# Shaping a nanobody interface against a Mut7-C RNAse domain protein

## The target and its site

The target was a Mut7-C RNAse domain-containing protein from Flavobacteriaceae, and the sequence used may represent a single domain of it.

Target sequence: MASATLNRRLRKFSESLFSKYKRSNKLPSTIIGVEHHEIQAVDHSGKYPKDLCTKLETELLKIAPLGEKGIDNYVGCCCEVRASNQLILLRLSIPISDLKFTRAIRPRTGQTIKRCQNCKQVFG

The binder was a nanobody (VHH) of 115 residues.

Starting sequence: QVQLQESGGGLVQAGGSLRLSCAVSGIAVSTITAYWYRQAPGKQRELVAIILPDGSTYYADSAKGRFTISRDNTKNTVYLQMDNLKPEDTAVYYCNAYHRYVTYWGQGTQVTVSS

Predicted starting complex, target first:
């Protein structure tokens, strides 16, 4: 279960995104938080990271090349990937299986968004 | 500058075997993730097999047990060994390589399996 502090951070992140992307067609569709022990990260769906760690890259390449259509979405573009990459870059030893996630949500509505099949393969 | 050229396709009887080759120039095959895809008429392109730089391999369910992806670093070539071929394996087979956020495609080679 994700911590209360992580969920609060995710809400603050949602507010900052709305302020930054007032034009509605630019607002990312999904956001998420991730934590491992004391370290935390939040991110939104978007382009795959240009600083993607090897651990995540290796798992994603088992689906399709980065940026190509995978099972049901473009590989590397989910908020889970982007948030997890931030965390793992802070501590490269973190196993992917040890990451704890908030619910993925729409920033505008708070609606829970189901994890895509690409990310189910990588994160479970 | 990176180029992929497939060869080894052709007409084969059901139950037969073929080995496809993907000659790679401009980059060492040991540094890429290589993919084989196929596309039958009227169908979407589908993944067949994957080989990662560390040599580990992964297969689509339709290929498991019949197809083997491999590489030869001396010849700088990726292979797809296809055994026990079936008419539903008829397709254009494409080699694809991924390196450092860039992907490269070959032109494809036709495989036709007659009953």
């Amino acid at each position: 279960m994700a911590s209360a502090t992580l969920n609060r951070r995710l809400r603050k992140f949602s507010e900052s995104l709305f302020s930054k992307y007032k034009r509605s067609n630019k607002l990312p569709s999904t956001i998420i938080g991730v934590e491992h022990h004391e370290i935390q990260a939040v991110d939104h769906s978007g382009k795959y990271p240009k600083d993607l760690c090897t651990k995540l890259e290796t798992e994603l390449l088992k689906i399709a090349p980065l940026g190509e259509k995978g099972i049901d979405n473009y590989v590397g573009c989910c908020c889970e990937v982007r948030a997890s990459n931030q965390l793992i870059l802070l501590r490269l030893s973190i196993p992917i299986s040890d990451l704890k996630f908030t619910r993925a949500i729409r920033p505008r509505t708070g609606q829970t968004i189901k994890r895509c099949q690409n990310c189910k393969q990588v994160f479970g | 500058q990176v180029q992929l050229q497939e060869s080894g396709g052709g007409l084969v009887q059901a139950g037969g075997s073929l080995r496809l080759s993907c000659a790679v120039s401009g980059i060492a095959v040991s540094t890429i993730t290589a993919y084989w895809y196929r596309q039958a008429p009227g169908k979407q392109r589908e993944l067949v097999a994957i080989i990662l730089p560390d040599g580990s391999t992964y297969y689509a369910d339709s290929a498991k047990g019949r197809f083997t992806i491999s590489r030869d670093n001396t010849k700088n070539t990726v292979y797809l060994q296809m055994d026990n071929l079936k008419p539903e394996d008829t397709a254009v087979y494409y080699c694809n390589a991924y390196h450092r956020y860039v992907t490269y495609w070959g032109q494809g080679t036709q495989v036709t399996v007659s009953s």

Residues were numbered sequentially along each chain, without an antibody numbering scheme. The site on the target comprised the helical residues E57, T58, L61, K62 and I63, flanked in sequence by the loop residues Y48, P49, K50 and L52 on one side and A64, P65, L66 and E68 on the other. None of the nanobodies was made or assayed; all structures and binding effects were predicted.

In the starting model, binder T33 and Y35 of CDR1 met target L61, with Y35 extending to A64 and P65. Binder I50 and Y58 of CDR2 lay against target K62. From CDR3, Y98 spanned target E57, L61, P65 and L66, Y101 reached target Y48, K50 and L66, and T103 rested on target P65. A script chose the edits, and each design was built from and compared with the best one so far, here called the template.

## The helix face and target P65

The first design changed L to M at position 52 of the binder, in CDR2, and was predicted to strengthen binding. The leucine had only grazed target T58, whereas the methionine settled against both T58 and L61. Its longer, unbranched side chain probably reached nonpolar surface on the helix that leucine could not. This design became the template.

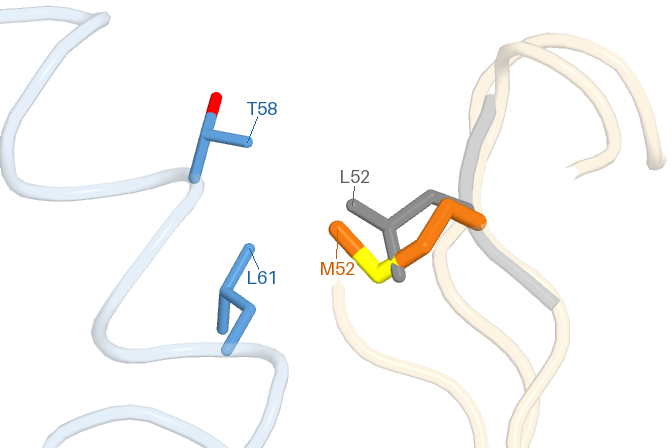
L to M at binder position 52 beside target T58 and L61, with the old side chain in gray, the new one in orange and the target residues in blue. In every panel, a dashed line is a polar contact in that particular model; some don't hold up in repeat predictions, and the text doesn't count them.

Computed scoring of N to L at position 96 together with T to S at position 103, both in CDR3, placed the design above the template. Binder L96 lay firmly against target P65, which the asparagine had scarcely reached, while S103 gave up most of the threonine's contact with that proline. A nonpolar leucine plausibly suited the proline ring, although neither edit was tested alone. Both were carried forward.

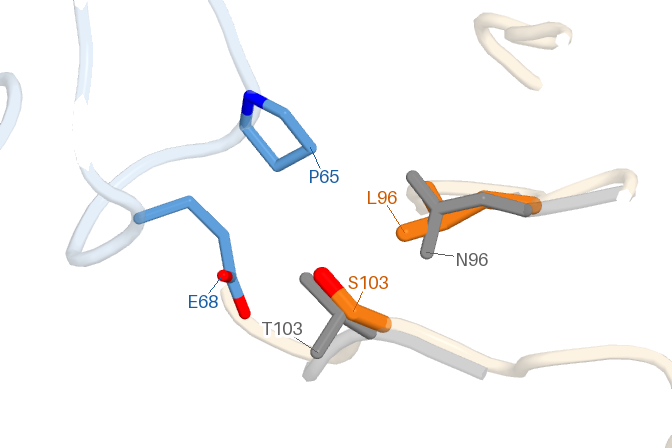
N to L at position 96 and T to S at position 103, with target P65 and E68.

## CDR2 and CDR3 around the helix

With M to Y at position 52 and R to H at position 100, predicted affinity fell far below that of the template. In the template, binder M52 covered target T58, L61 and K62, while R100 of CDR3 formed a salt bridge with target E57 and a hydrogen bond to the backbone of target L52. The variant could not be placed reliably on the target. A rigid ring may have crowded the helix, or the shorter, largely neutral histidine may have failed to replace arginine. Neither edit was kept.

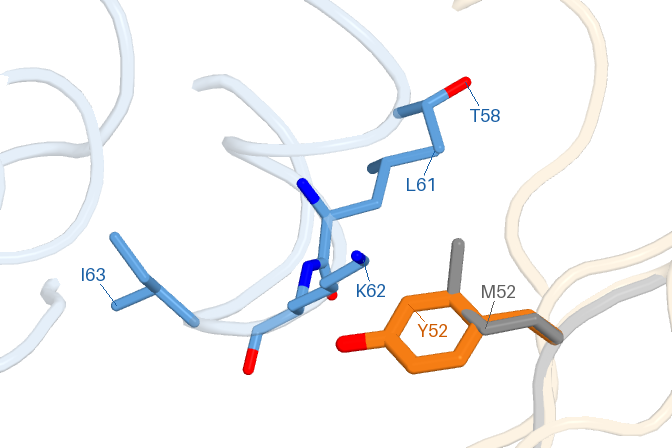
M to Y at position 52, laid onto the template's pose, with target T58, L61, K62 and I63.

Changing M to L at position 52 and R to P at position 100 was expected to weaken binding greatly. The restored leucine again made only marginal contact with target T58. Proline merely brushed target E57, losing both the salt bridge and the backbone hydrogen bond, and it may also have constrained CDR3. Leucine had already compared poorly with methionine, so the loss could not be assigned wholly to proline. The template stood.

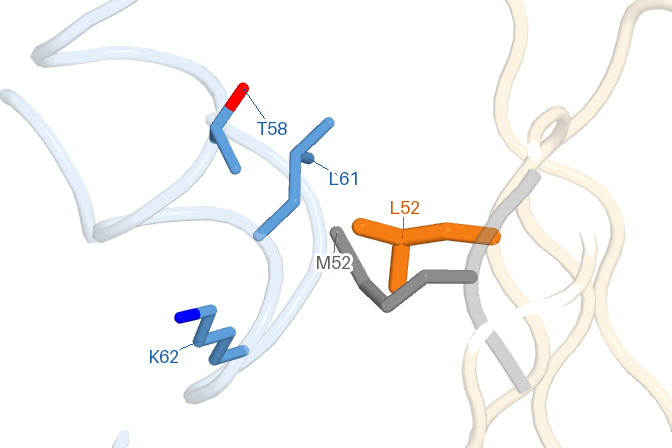
M to L at position 52, with target T58, L61 and K62.

## CDR1 and the backbone of target L61

Modelling of Y to D at position 35 placed the design far below the template. Binder Y35 had hydrogen-bonded to the backbone of target L61 while resting against A64 and P65, and with aspartate no dependable binding mode emerged. A short, charged side chain presumably could neither span that distance nor cover those nonpolar residues. The edit was discarded.

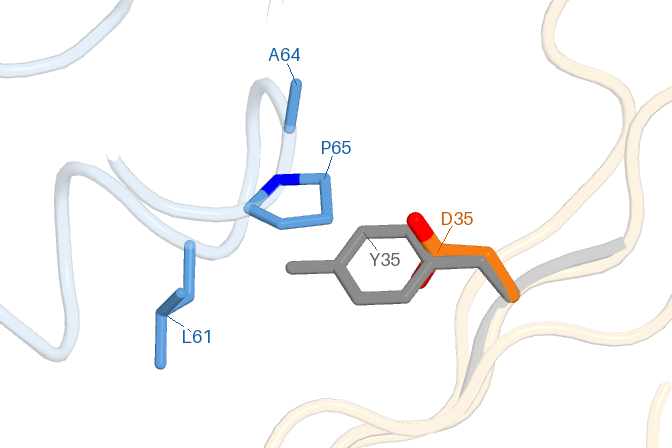
Y to D at position 35, laid onto the template's pose, with target L61, A64 and P65.

After Y to F at position 35, predicted affinity was greatly diminished, and the tyrosine was retained. Here too the model found no convincing placement for the nanobody. Because phenylalanine keeps the ring and lacks only the hydroxyl, the result suggested that the hydrogen bond to the target L61 backbone helped fix the binder's orientation.

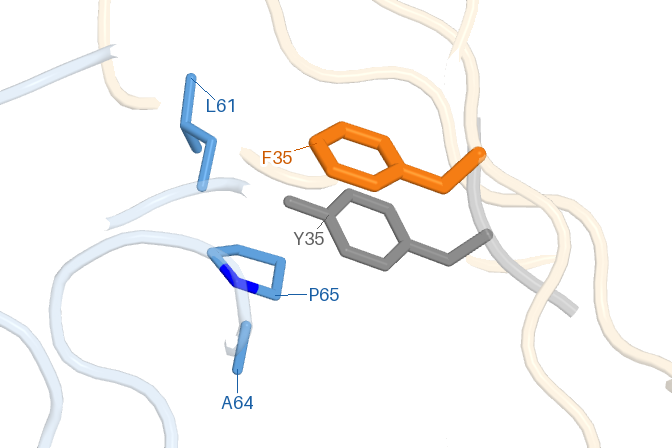
Y to F at position 35, with target L61, A64 and P65.

## Target L61, K62 and the loop around K50

The combination of T to V at position 33 and Y to M at position 101 was predicted to strengthen binding. Valine, which has a methyl where threonine has a hydroxyl, turned a glancing contact with target L61 into a close one. Binder M101 stayed against target Y48 and K50 but gave up the tyrosine's contact with L66 and its hydrogen bonds to the target backbone at K50 and L52. Elsewhere, binder M52 left target T58, and binder R100 lost its salt bridge and backbone hydrogen bond. A better nonpolar fit may have outweighed these losses, but the contacts did not fully explain the gain or show which edit supplied it. Both edits entered the template.

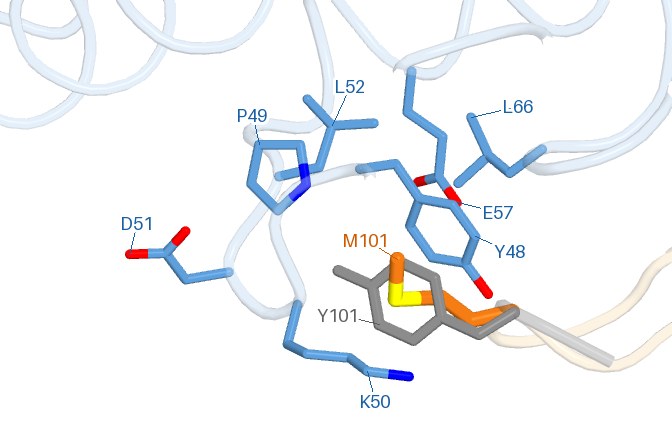
Y to M at position 101, with target residues Y48 to L52, E57 and L66.

Computed scoring of I to M at position 50 with Y to R at position 58 put the design below the template. Both original CDR2 residues had pressed against target K62. Methionine only skimmed target L61 and K62, and arginine exchanged the ring's contact for a hydrogen bond to the K62 backbone. The lysine's hydrocarbon stem seemed better served by nonpolar cover than by a nearby positive charge, though the edits were not separated. Neither was adopted.

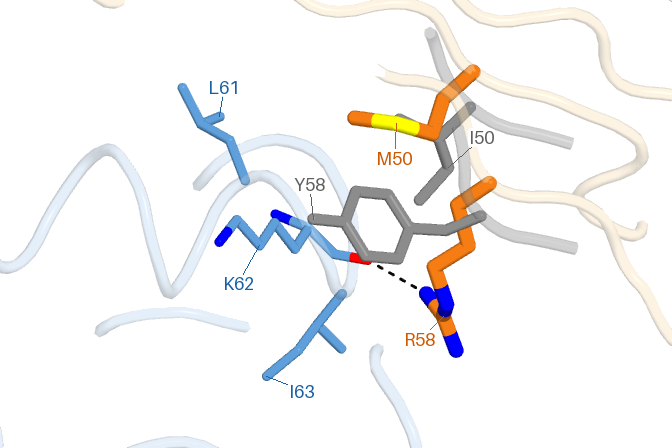
I to M at position 50 and Y to R at position 58, with target L61, K62 and I63.

## CDR3 between the target loops

With M to R at position 101 and S to T at position 103, modelled affinity was diminished relative to the template. Binder R101 traded the methionine's packing against target Y48 and K50 for hydrogen bonds to the target backbone at K50 and L52, contact with L66 and a salt bridge with E57. Binder T103 regained target P65 as L96 lost it, and binder Y58 gained a hydrogen bond to target K62. The new polar bonds may not have repaid the cost of removing water from charged groups. The template was unchanged.

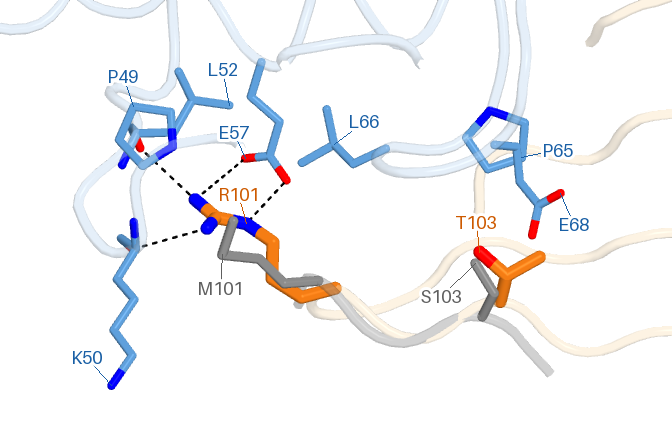
M to R at position 101 and S to T at position 103, with target residues including K50, L52, E57, P65 and L66.

Pairing L to A at position 96 with M to L at position 101 was expected to weaken binding severely. Alanine lost target P65 and held no persistent contact, while L101 made only faint contact with target K50, E57 and L66 and no longer lay against Y48. Shortening one side chain and branching the other probably loosened CDR3 at both target loops, in unknown proportions. The pair was dropped.

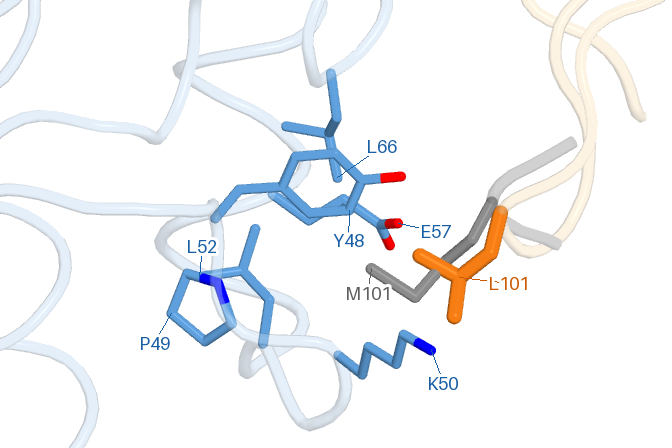
M to L at position 101, with target Y48, P49, K50, L52, E57 and L66.

Modelling of Y to F at position 98 ranked the design far below the template, so Y98 remained. The phenylalanine ring still lay across target L61, P65 and L66, but both the hydrogen bond and the packing with target E57 disappeared. This single edit pointed to the hydroxyl, a good donor for a glutamate carboxylate, as a major contributor.

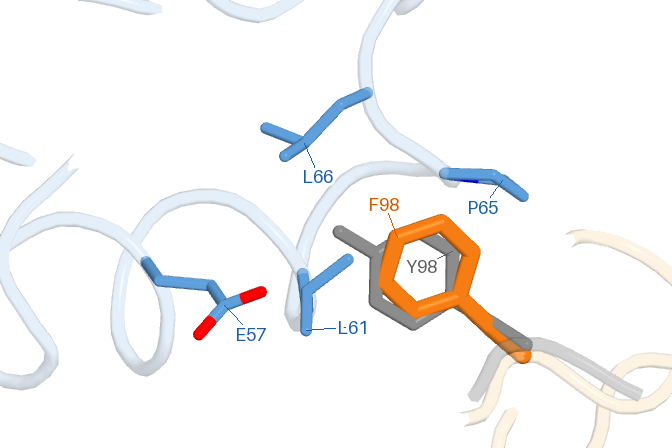
Y to F at position 98, with target E57, L61, P65 and L66.

For M to R at position 101 alone, predicted affinity was lower than the template's. Arginine again bonded to the target backbone at K50 and L52, met L66 and paired with E57, at the expense of packing against Y48 and K50. It was thus unfavorable even without the edit at position 103, consistent with a desolvation cost that its polar bonds did not recover. M101 was kept.

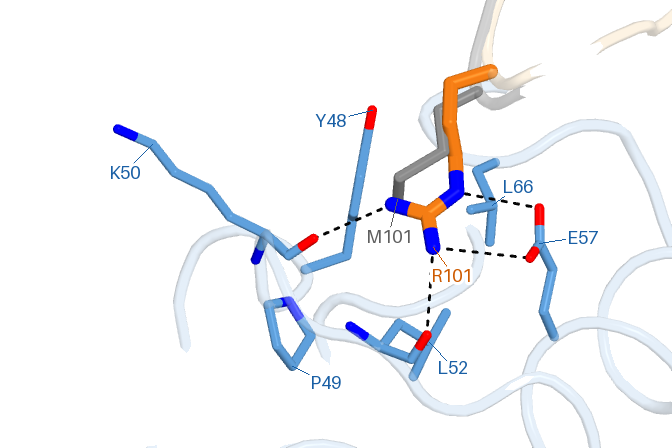
M to R at position 101, with target Y48, P49, K50, L52, E57 and L66.

## The center of the site and its flanks

Changing M to W at position 52 and Y to L at position 98 was predicted to weaken binding greatly. No trustworthy pose was obtained, so new contacts could not be read. Leucine could not have reproduced the hydrogen bond from binder Y98 to target E57, and tryptophan may have been too bulky where M52 had met target L61 and K62. Both edits were rejected.

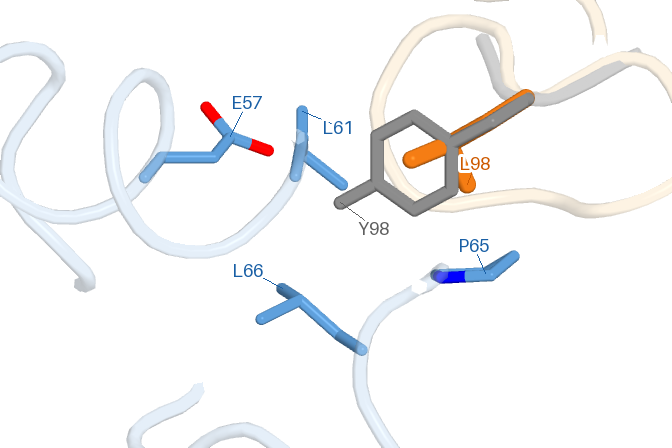
Y to L at position 98, laid onto the template's pose, with target E57, L61, P65 and L66.

Computed scoring of M to G at position 101 placed the design below the template. Without a side chain, this position lost its hold on target Y48 and K50 and only brushed Y48 and E57. The methionine's packing therefore appeared useful, although glycine may also have made CDR3 more flexible. The edit was not retained.

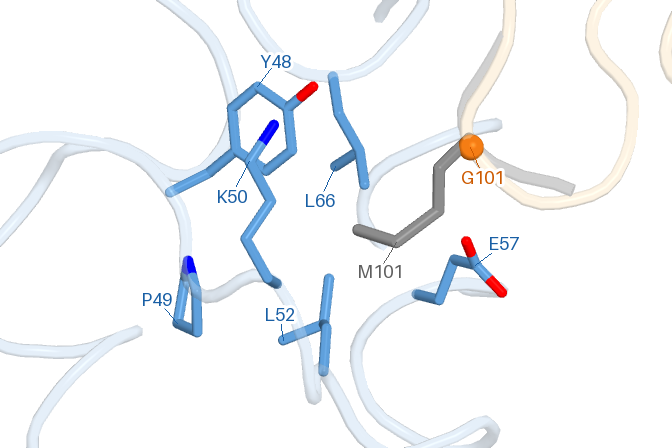
M to G at position 101, with target Y48, P49, K50, L52, E57 and L66.

With Y to F at position 35 and Y to F at position 98, predicted affinity dropped far below the template's. The design lacked the hydroxyls that had bonded to the target L61 backbone and to target E57, and its placement was uncertain. This agreed with the result of each edit alone, and both tyrosines stayed.

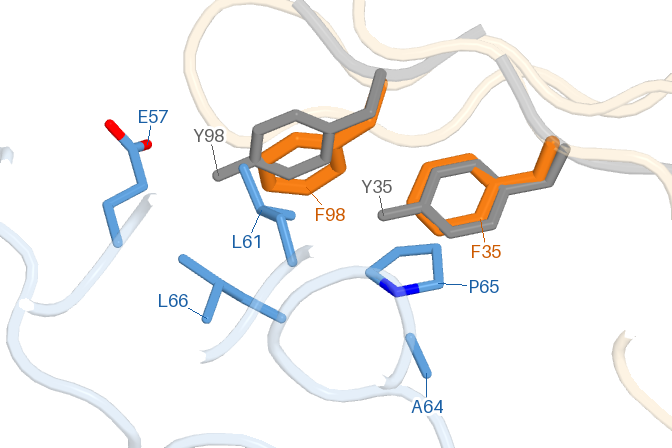
Y to F at positions 35 and 98, with target E57, L61, A64, P65 and L66.

Combining Y to Q at position 58 with Y to P at position 98 was expected to weaken binding sharply. The edits removed the ring lying on target K62 and the ring spanning target E57, L61, P65 and L66, and no reliable complex was modelled. The loss of binder Y98 could have sufficed, which left the effect of the glutamine unresolved. The template was retained.

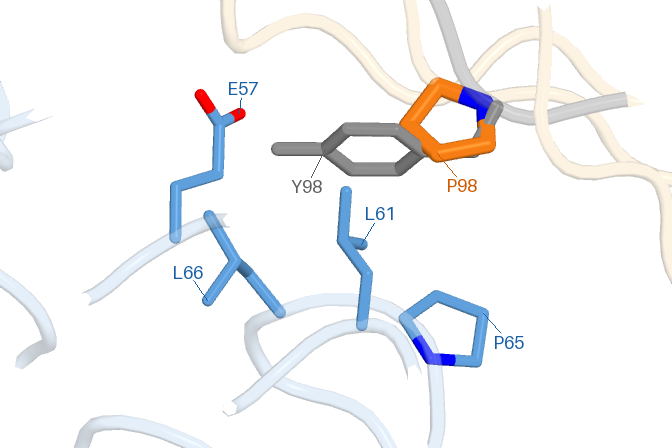
Y to P at position 98, with target E57, L61, P65 and L66.

## The interface as a whole

The best design overall was the seventh, which differed from the start by V33, M52, L96, M101 and S103. It was predicted to bind far better than the starting nanobody, and its interface was modelled with confidence.

Final sequence: QVQLQESGGGLVQAGGSLRLSCAVSGIAVSTIVAYWYRQAPGKQRELVAIIMPDGSTYYADSAKGRFTISRDNTKNTVYLQMDNLKPEDTAVYYCLAYHRMVSYWGQGTQVTVSS

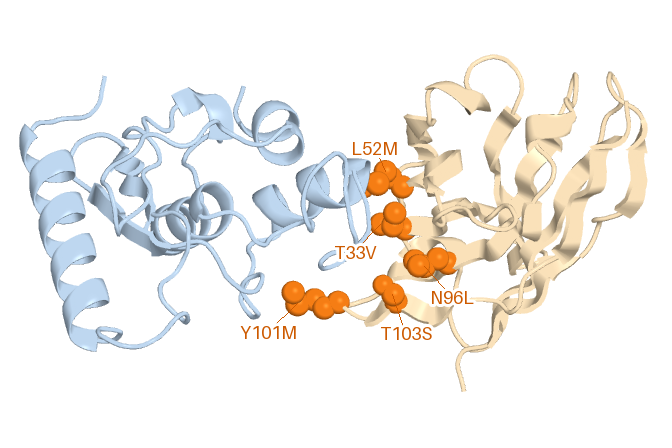
The whole final complex, with the target in pale blue, the binder in pale orange and the side chains that differ from the start as orange spheres.

Above all, the predictions favored tyrosines at binder positions 35 and 98. Their rings covered the nonpolar target surface around P65, while their hydroxyls were placed to bond with the target L61 backbone and target E57, respectively. Even phenylalanine was a poor substitute at either position.

Around these anchors, the predictions favored largely nonpolar packing: valine at binder position 33 on target L61, methionine at 52 on target L61 and K62, isoleucine at 50 and tyrosine at 58 on target K62, leucine at 96 on target P65 with serine at 103, and methionine at 101 on target Y48 and K50. Of these positions, only 52 and 101 were probed by single edits, so the other preferences were less certain.

The predictions argued against removing either anchoring hydroxyl, returning to leucine at 52, or placing arginine or glycine at 101. Paired edits also cast doubt on aromatic rings at 52, alanine at 96 and histidine or proline in place of R100. Beyond the anchoring tyrosines, the models of this target generally favored close nonpolar contact over hydrogen bonds and salt bridges gained at its expense.